Q: What are the two sequences?

A: The target, a nuclease: MSLHLIYVDQDGPVAAAYRKEIAERAVLSLRACEPGKRVWSRLSTAEDAQRYGVEVLLTPQDTRVTDLWQVTLQGTEVTHKLLRQTLRGLVQPTGVATEDSAWGRGCSKYEAEQQARAARKRGPEAPRPAFRLEEILI

The starting minibinder: SRRERRRRKYIMIIKIMFTLEENTQIFEEYERRVGREDPEYEREFQETQRILLERLRKVIASD

Predicted starting complex, target first:
């Protein structure tokens, strides 16, 4: 299986990515933050990446297969439905409310229900997606 | 090792930069979809980006 290795100066490969555009974004990010360093990427193999022990960069467009659930709330009634299997990267946890009902979607019954309950509390308006704030050890 | 520390630094830089970009896309897509300004949401966006940029500066400086 192929992937792209990301290199910095004489440090050798420091990271890998399955998608070329992710590797290119990583190179641009490192060049912007470390302007005195040579940074580039090249196509390689998963075996090479494992041999070098580098981390594979993943994005919300994770390509692994997952379930897509929907939970509907109407009054006191709660309905759970497995809509389909899909790619994890295509699932965005979402909740939508109407005047008398709400539904939520996610990768599990629990996540979908939490989205539905949050949407009902917010009411019938456009959902505000949460921003990401990763925990970064310094 | 020093190489291992530099690798962790580079990974953290990449992750923070990706997160900044993703939040920008999230905010811009929301404004396009809603079709109006949402000052409270914009304040949340700006504060989130501020925190991430401060973390980025600390990571870059951590030789």

Q: Where does the binder sit?

A: Its first helix lies against the target helix bearing A26, L30 and C33, and neighboring strand residues such as V14. Its second helix mainly meets the target loop around F131 and L133. Nothing here has been assayed: structures and effects on binding are all model predictions.

Q: What happens to the binder with R7A, F18Y and E21Q?

A: Predicted binding is weaker. In the first helix, A7 gives up arginine's hydrogen bonds to the backbone of target P13 and Y52. Y18 leaves target A26 and reaches I136 and L137, while neutral Q21 reduces a salt bridge with target R25 to a hydrogen bond. The lost polar contacts may explain it, and the starting design remains the current lead.

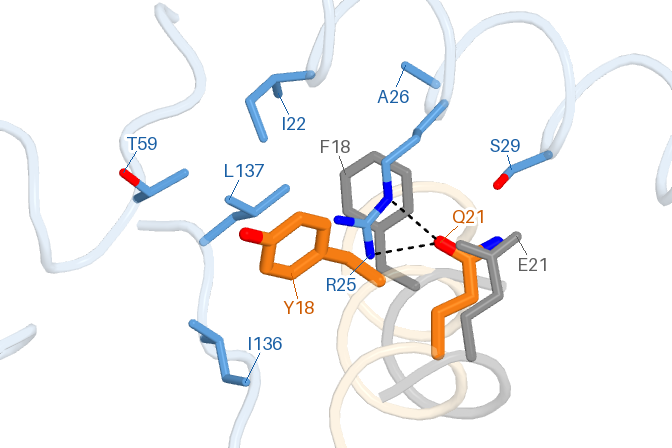
F18Y and E21Q near target I22, R25 and I136, with old side chains gray, new ones orange and target residues blue. The close-ups each come from a single predicted structure, whose polar contacts are dashed; the text goes by what most predictions agree on, which may be fewer bonds.

Q: What about R3Y, Y10F and R55Q?

A: This candidate's predicted binding is far weaker. Binder Y10 nestles among target V8, V14 and L30 and hydrogen-bonds to D11 and K37; F10, lacking the hydroxyl, holds none of these contacts. Positions 3 and 55 had little contact to lose, making Y10F the likeliest cause.

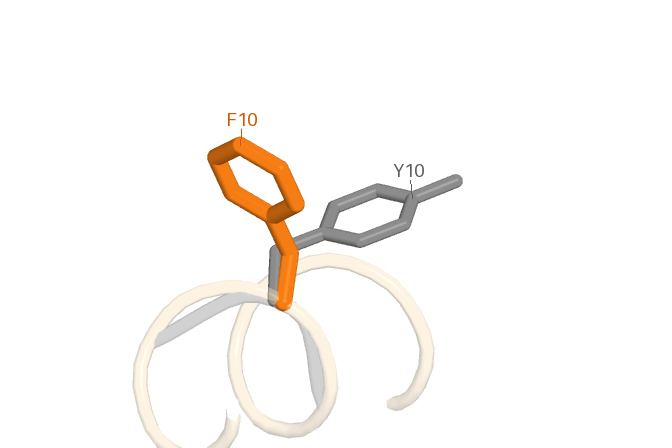
Y10F, with no target residue near enough to draw.

Q: And T19L, R33F and V34L?

A: Predicted binding is stronger, and all three first-helix changes carry into the current lead. Where R33 only grazed the target, F33 lies against target V96, T98, S101, A102 and W103, a plausible gain from burying an aromatic ring. L19 keeps target R132 and adds E134, while L34 just brushes T98. No change is tested alone, so the credit is shared.

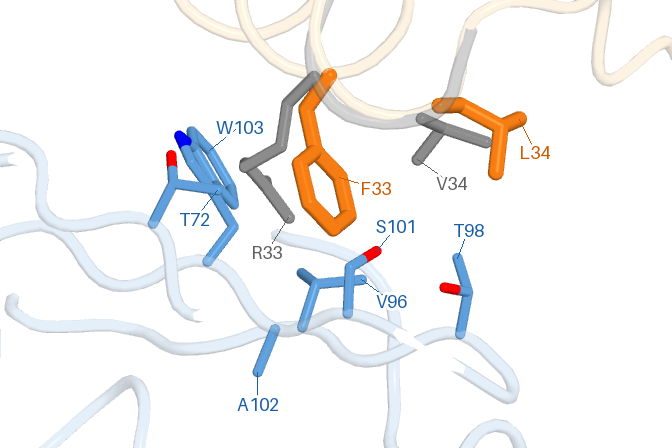
R33F and V34L near target V96, T98 and W103.

Q: How do R6V, E29H and E44F fare?

A: Predicted binding is about the same, so the current lead stays. V6 loses a salt bridge to target D11, and H29 loses those to target R84 and R105. The binder repositions, and second-helix F44 trades target F131 for V96, W103 and P127. New nonpolar contact may offset the lost charge pairs.

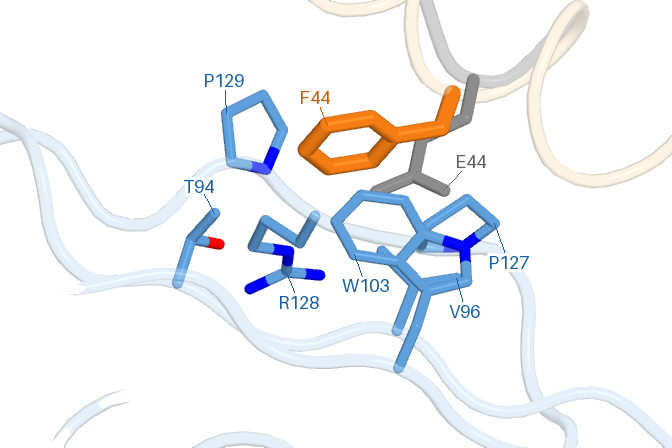
E44F near target V96, W103 and P127.

Q: What do I11F, T48R and I51V do?

A: They make predicted binding far weaker, with no reliable placement of the binder. In the current lead, I11 rests against target E55 and L57, while second-helix T48 and I51 touch target L133. A larger ring or a charged arginine might fit these spots poorly.

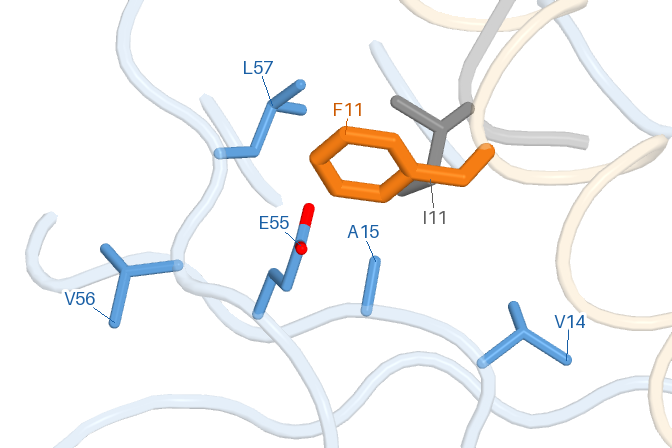
I11F near target A15, E55 and L57.

Q: Suppose the changes are I14L, E40V and I60A?

A: Binding is predicted to be weaker. L14 keeps isoleucine's partners, target A26, L30 and L57. In the second helix, however, V40 cannot form a salt bridge with target R128, and small A60 no longer reaches target C33. Binder K15 also loses its pairing with target E55, so several losses may add up.

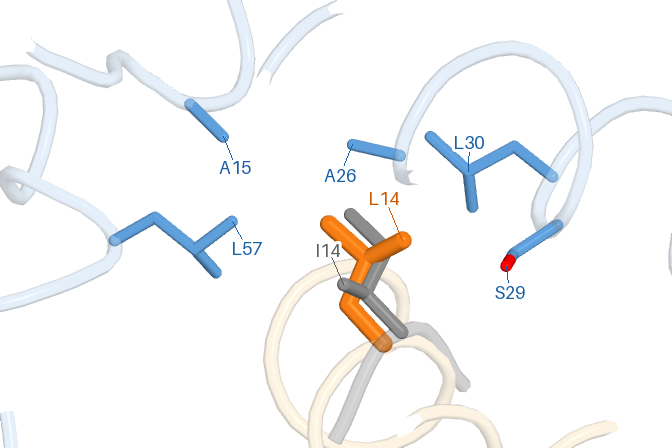
I14L near target A26, L30 and L57.

Q: What about I14K, E29Y and F33D?

A: Predicted binding is far weaker, and the binder's position is uncertain. Charges replace two nonpolar contacts: I14 against target L30 and L57, and F33 against target W103. Burying charge is generally costly, and Y29 also removes the acid paired with target R84 and R105.

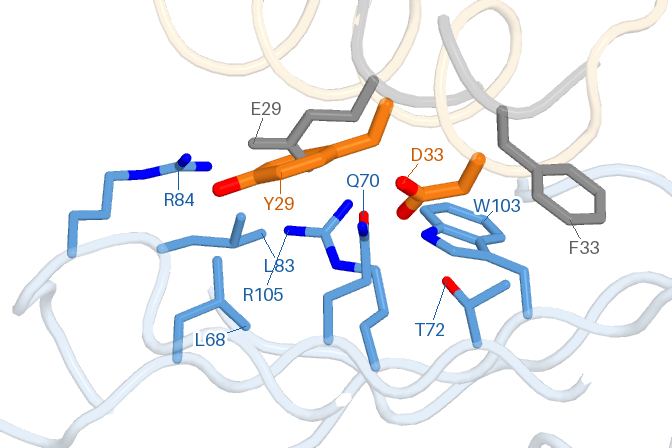
F33D and E29Y near target R84, W103 and R105.

Q: And Y10N, L19D and E40K?

A: Far weaker binding is predicted, without a dependable arrangement. N10 lacks the ring that covers target V8 and V14. Judging from the current lead, D19 would put an acid near target E134, and K40 would turn attraction to target R128 into repulsion.

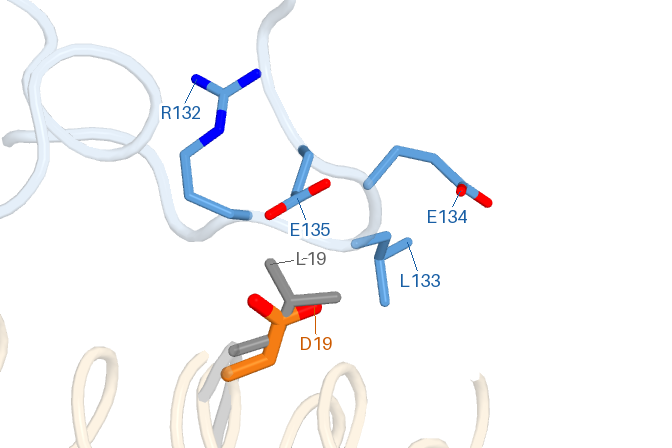
L19D near target R132 and E134.

Q: How does a candidate with Y10K, F27R and L52I do?

A: Its predicted binding is far weaker, and no placement is trustworthy. K10 would bring positive charge toward target L30 and K37, while R27 replaces a ring lying against target F131. L52I, beside target L133, is chemically milder, but its effect cannot be separated.

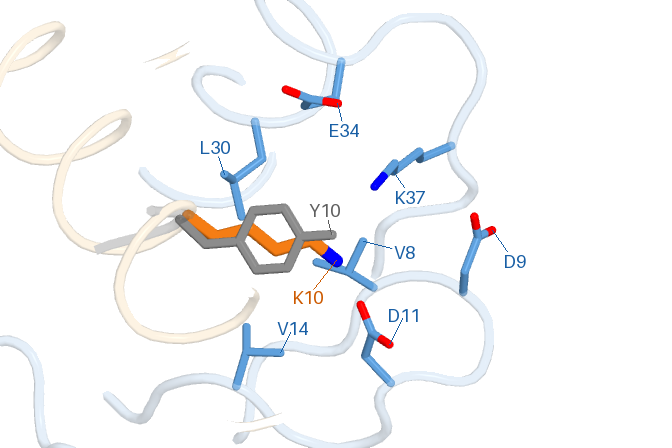
Y10K near target V8, L30 and K37.

Q: What follows from Y10S, I11L and L52R?

A: Predicted binding comes out far weaker, with the complex left ill-defined. Serine has a hydroxyl but probably lacks tyrosine's reach to target D11 and K37. L11 alters the branching beside target L57, and R52 puts charge where leucine met target L133.

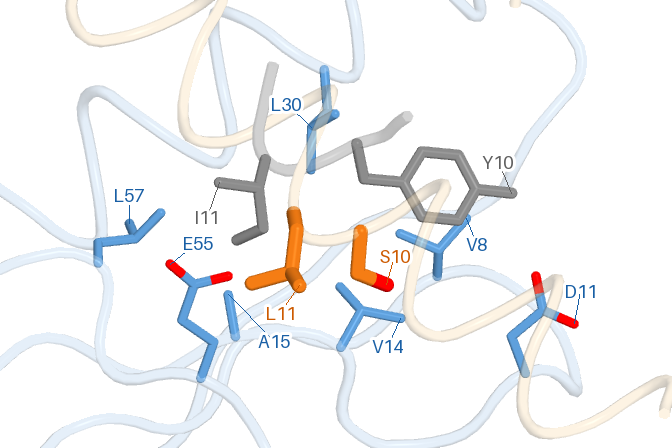
Y10S and I11L near target D11, V14 and L57.

Q: And Y10E, E29W and Y30L?

A: The prediction is far weaker binding, with no convincing fit. Glutamate is presumably a poor substitute for Y10 between nonpolar target residues and acidic D11. W29 cannot keep the salt bridges to target R84 and R105, and L30 removes a binder ring touching target V96, R128 and P129.

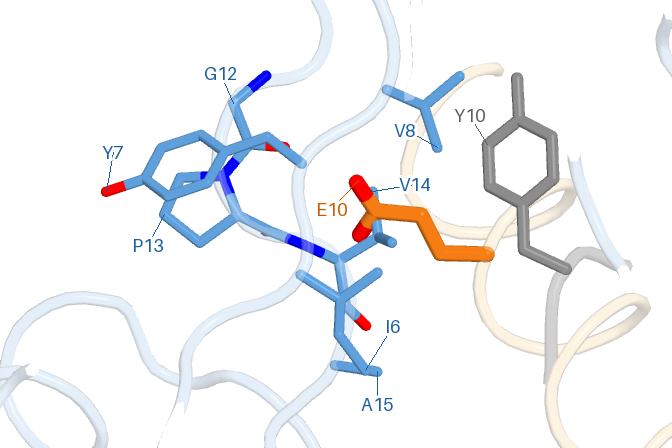
Y10E near target V8, P13 and V14.

Q: What about R6K, E21D and I51F?

A: Predicted binding is essentially unchanged, and the current lead stands. K6 preserves the salt bridge with target D11, and F51 still touches target L133. Shorter D21 hardly reaches target R25, suggesting that this salt bridge is dispensable here.

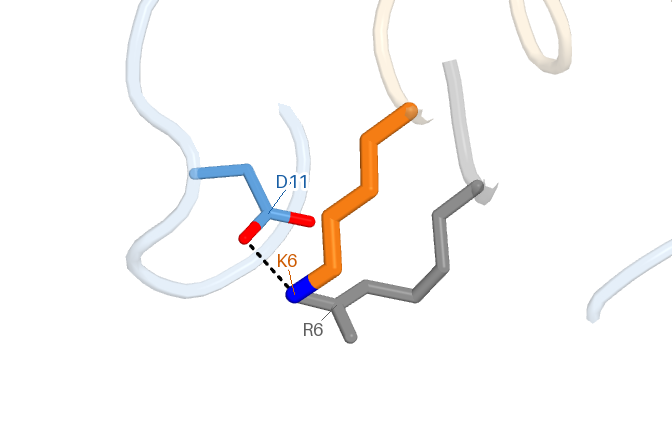
R6K beside target D11.

Q: How about Y10M, Y41H and L56F?

A: These leave predicted binding far weaker and the placement unresolved. Methionine is nonpolar but cannot reproduce Y10's hydrogen bonds. In the second helix, H41 shrinks a ring that touches target R128 and F131 and hydrogen-bonds to the P129 backbone, while F56 adds bulk beside target C33.

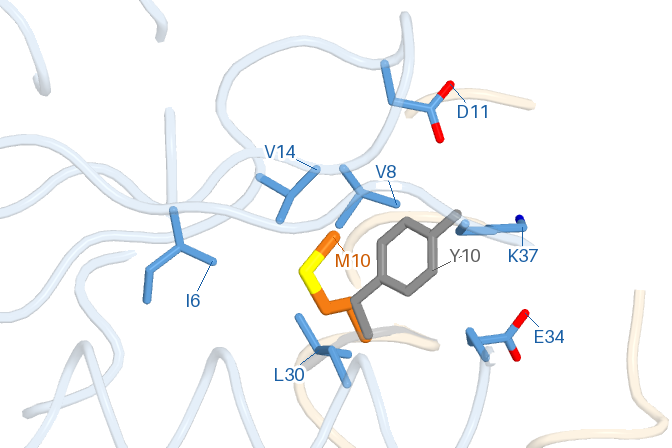
Y10M near target V8, D11 and L30.

Q: What happens with I26L, E44L and R55K?

A: Binding is predicted to be stronger, and this candidate becomes the current lead. First-helix L26 leaves target F131 for L68, L90 and R105, hydrogen-bonding to R105 through its backbone. Second-helix L44 keeps target F131 and adds Q92 and L133. K55 exchanges polar bonds to target L133 and E134 for contact with I138. Broader nonpolar burial is a plausible reason, though no single change can claim it.

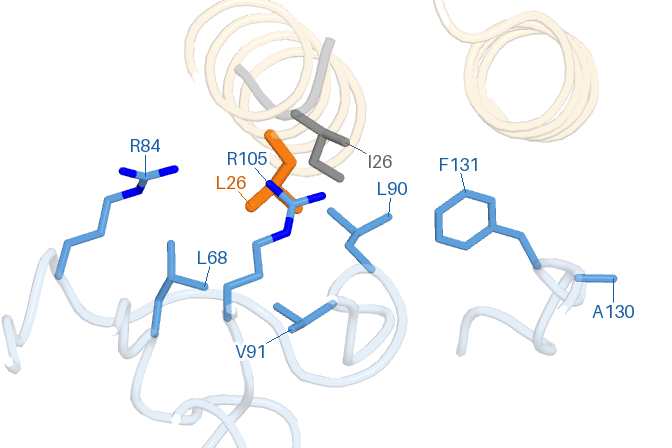
I26L near target L68, L90 and R105.

Q: And I11V, K15F and Y41K?

A: Predicted binding holds about level, so none is kept. Smaller V11 only skims target A15 and E55, and K41 loses a hydrogen bond to target R105. F15 forfeits the salt bridge to target E55, but removes a positive charge near R64 and gains contact with L87, which may compensate.

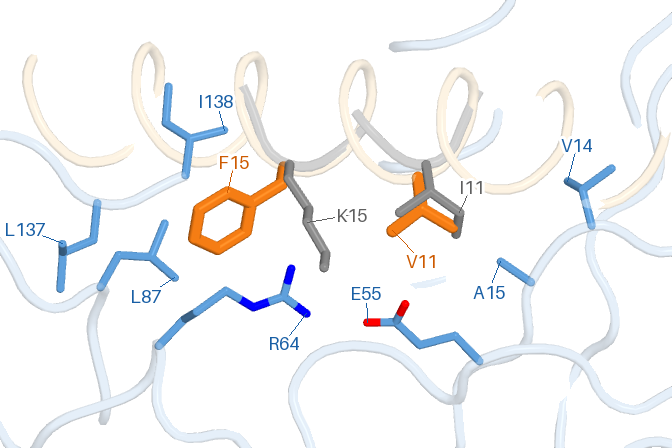
K15F and I11V near target E55, R64 and L87.

Q: What do M17Q, L19I and D38Y bring?

A: Weaker predicted binding. Q17 still meets target S29 and C33, though with a more polar side chain. In the current lead, L19 touches target L87, L90 and I136; I19 retains only I136 as the binder moves. Y38, in the connecting loop, loses the salt bridge to target R128. Any of these could contribute.

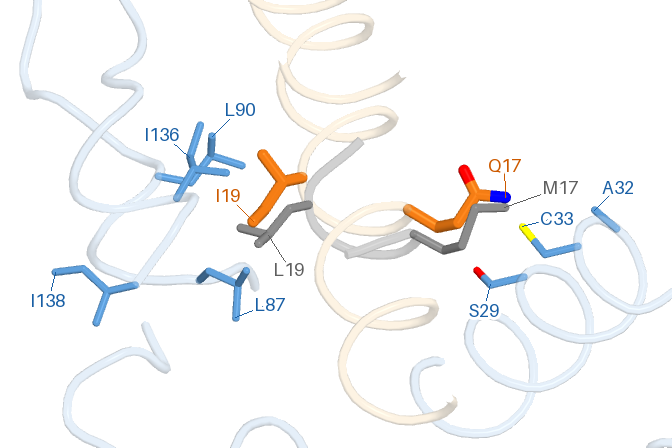
L19I and M17Q near target C33, L87 and I136.

Q: What about Y10R, E21H and F33R?

A: Predicted binding is far weaker, and the model cannot place the binder with confidence. Arginines replace both the ring beside target V8 and L30 and the ring against target W103, probably a poor match for those surfaces. H21 also removes the acid facing target R25.

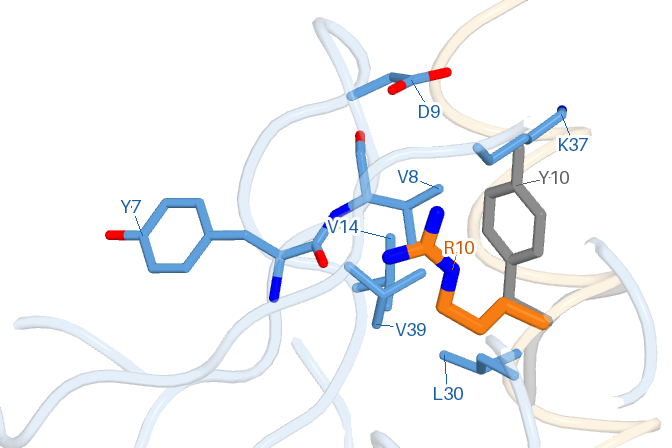
Y10R near target V8, L30 and K37.

Q: And I11L, L19K and E29L?

A: This candidate is predicted to bind far more weakly. The binder settles differently, with K19 leaving target L87, L90 and I136 for a likely unfavorable spot beside positive R132. L29 loses the salt bridge to target R84, L11 loses target A15, and binder Y10 no longer hydrogen-bonds to target K37.

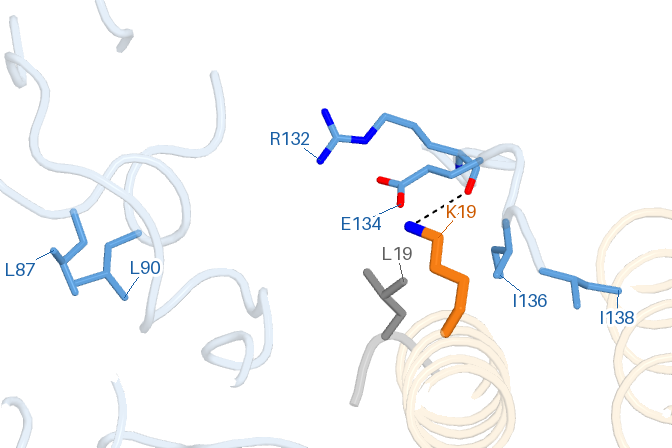
L19K near target L87, R132 and I136.

Q: Which design is best overall?

A: The one carrying T19L, R33F and V34L together with I26L, E44L and R55K. Its modelled interface is confident, and its predicted binding is far stronger than the starting design's.

Its sequence: SRRERRRRKYIMIIKIMFLLEENTQLFEEYERFLGREDPEYERLFQETQRILLEKLRKVIASD

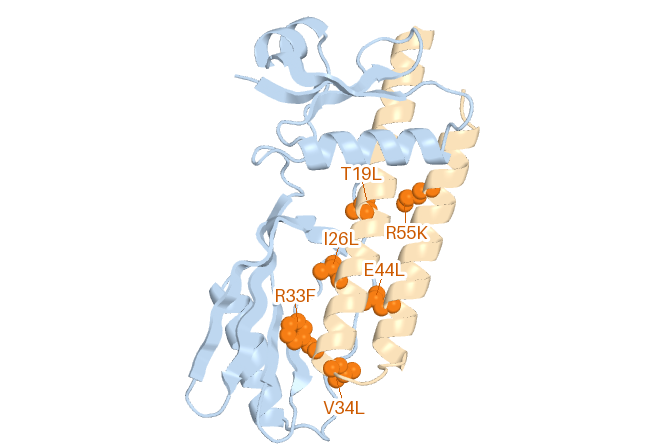
The final complex, with the target pale blue, the binder pale orange and side chains that differ from the start as orange spheres.

Q: What does this target want from a binder?

A: The predictions favor tyrosine at binder position 10, with its ring against target V8, V14 and L30 and its hydroxyl reaching D11 and K37. Every candidate replacing it has far weaker predicted binding, although each also carries other changes.

They also favor nonpolar side chains along the first helix: I14 against target L30 and L57, F18 against I22 and A26, L19 against L87, L90 and I136, L26 against L68 and L90, and F33 against W103. From the second helix, L44 covers target F131 and L133.

Around these, the favored design pairs binder E22 and E29 with target R84, and binder D38 and E40 with target R128, while R7 hydrogen-bonds to the target backbone. Positions 6, 15, 21 and 51 appear more tolerant. The predictions argue against replacing Y10, putting charge at 14, 19 or 33, or removing the acids that face target R128.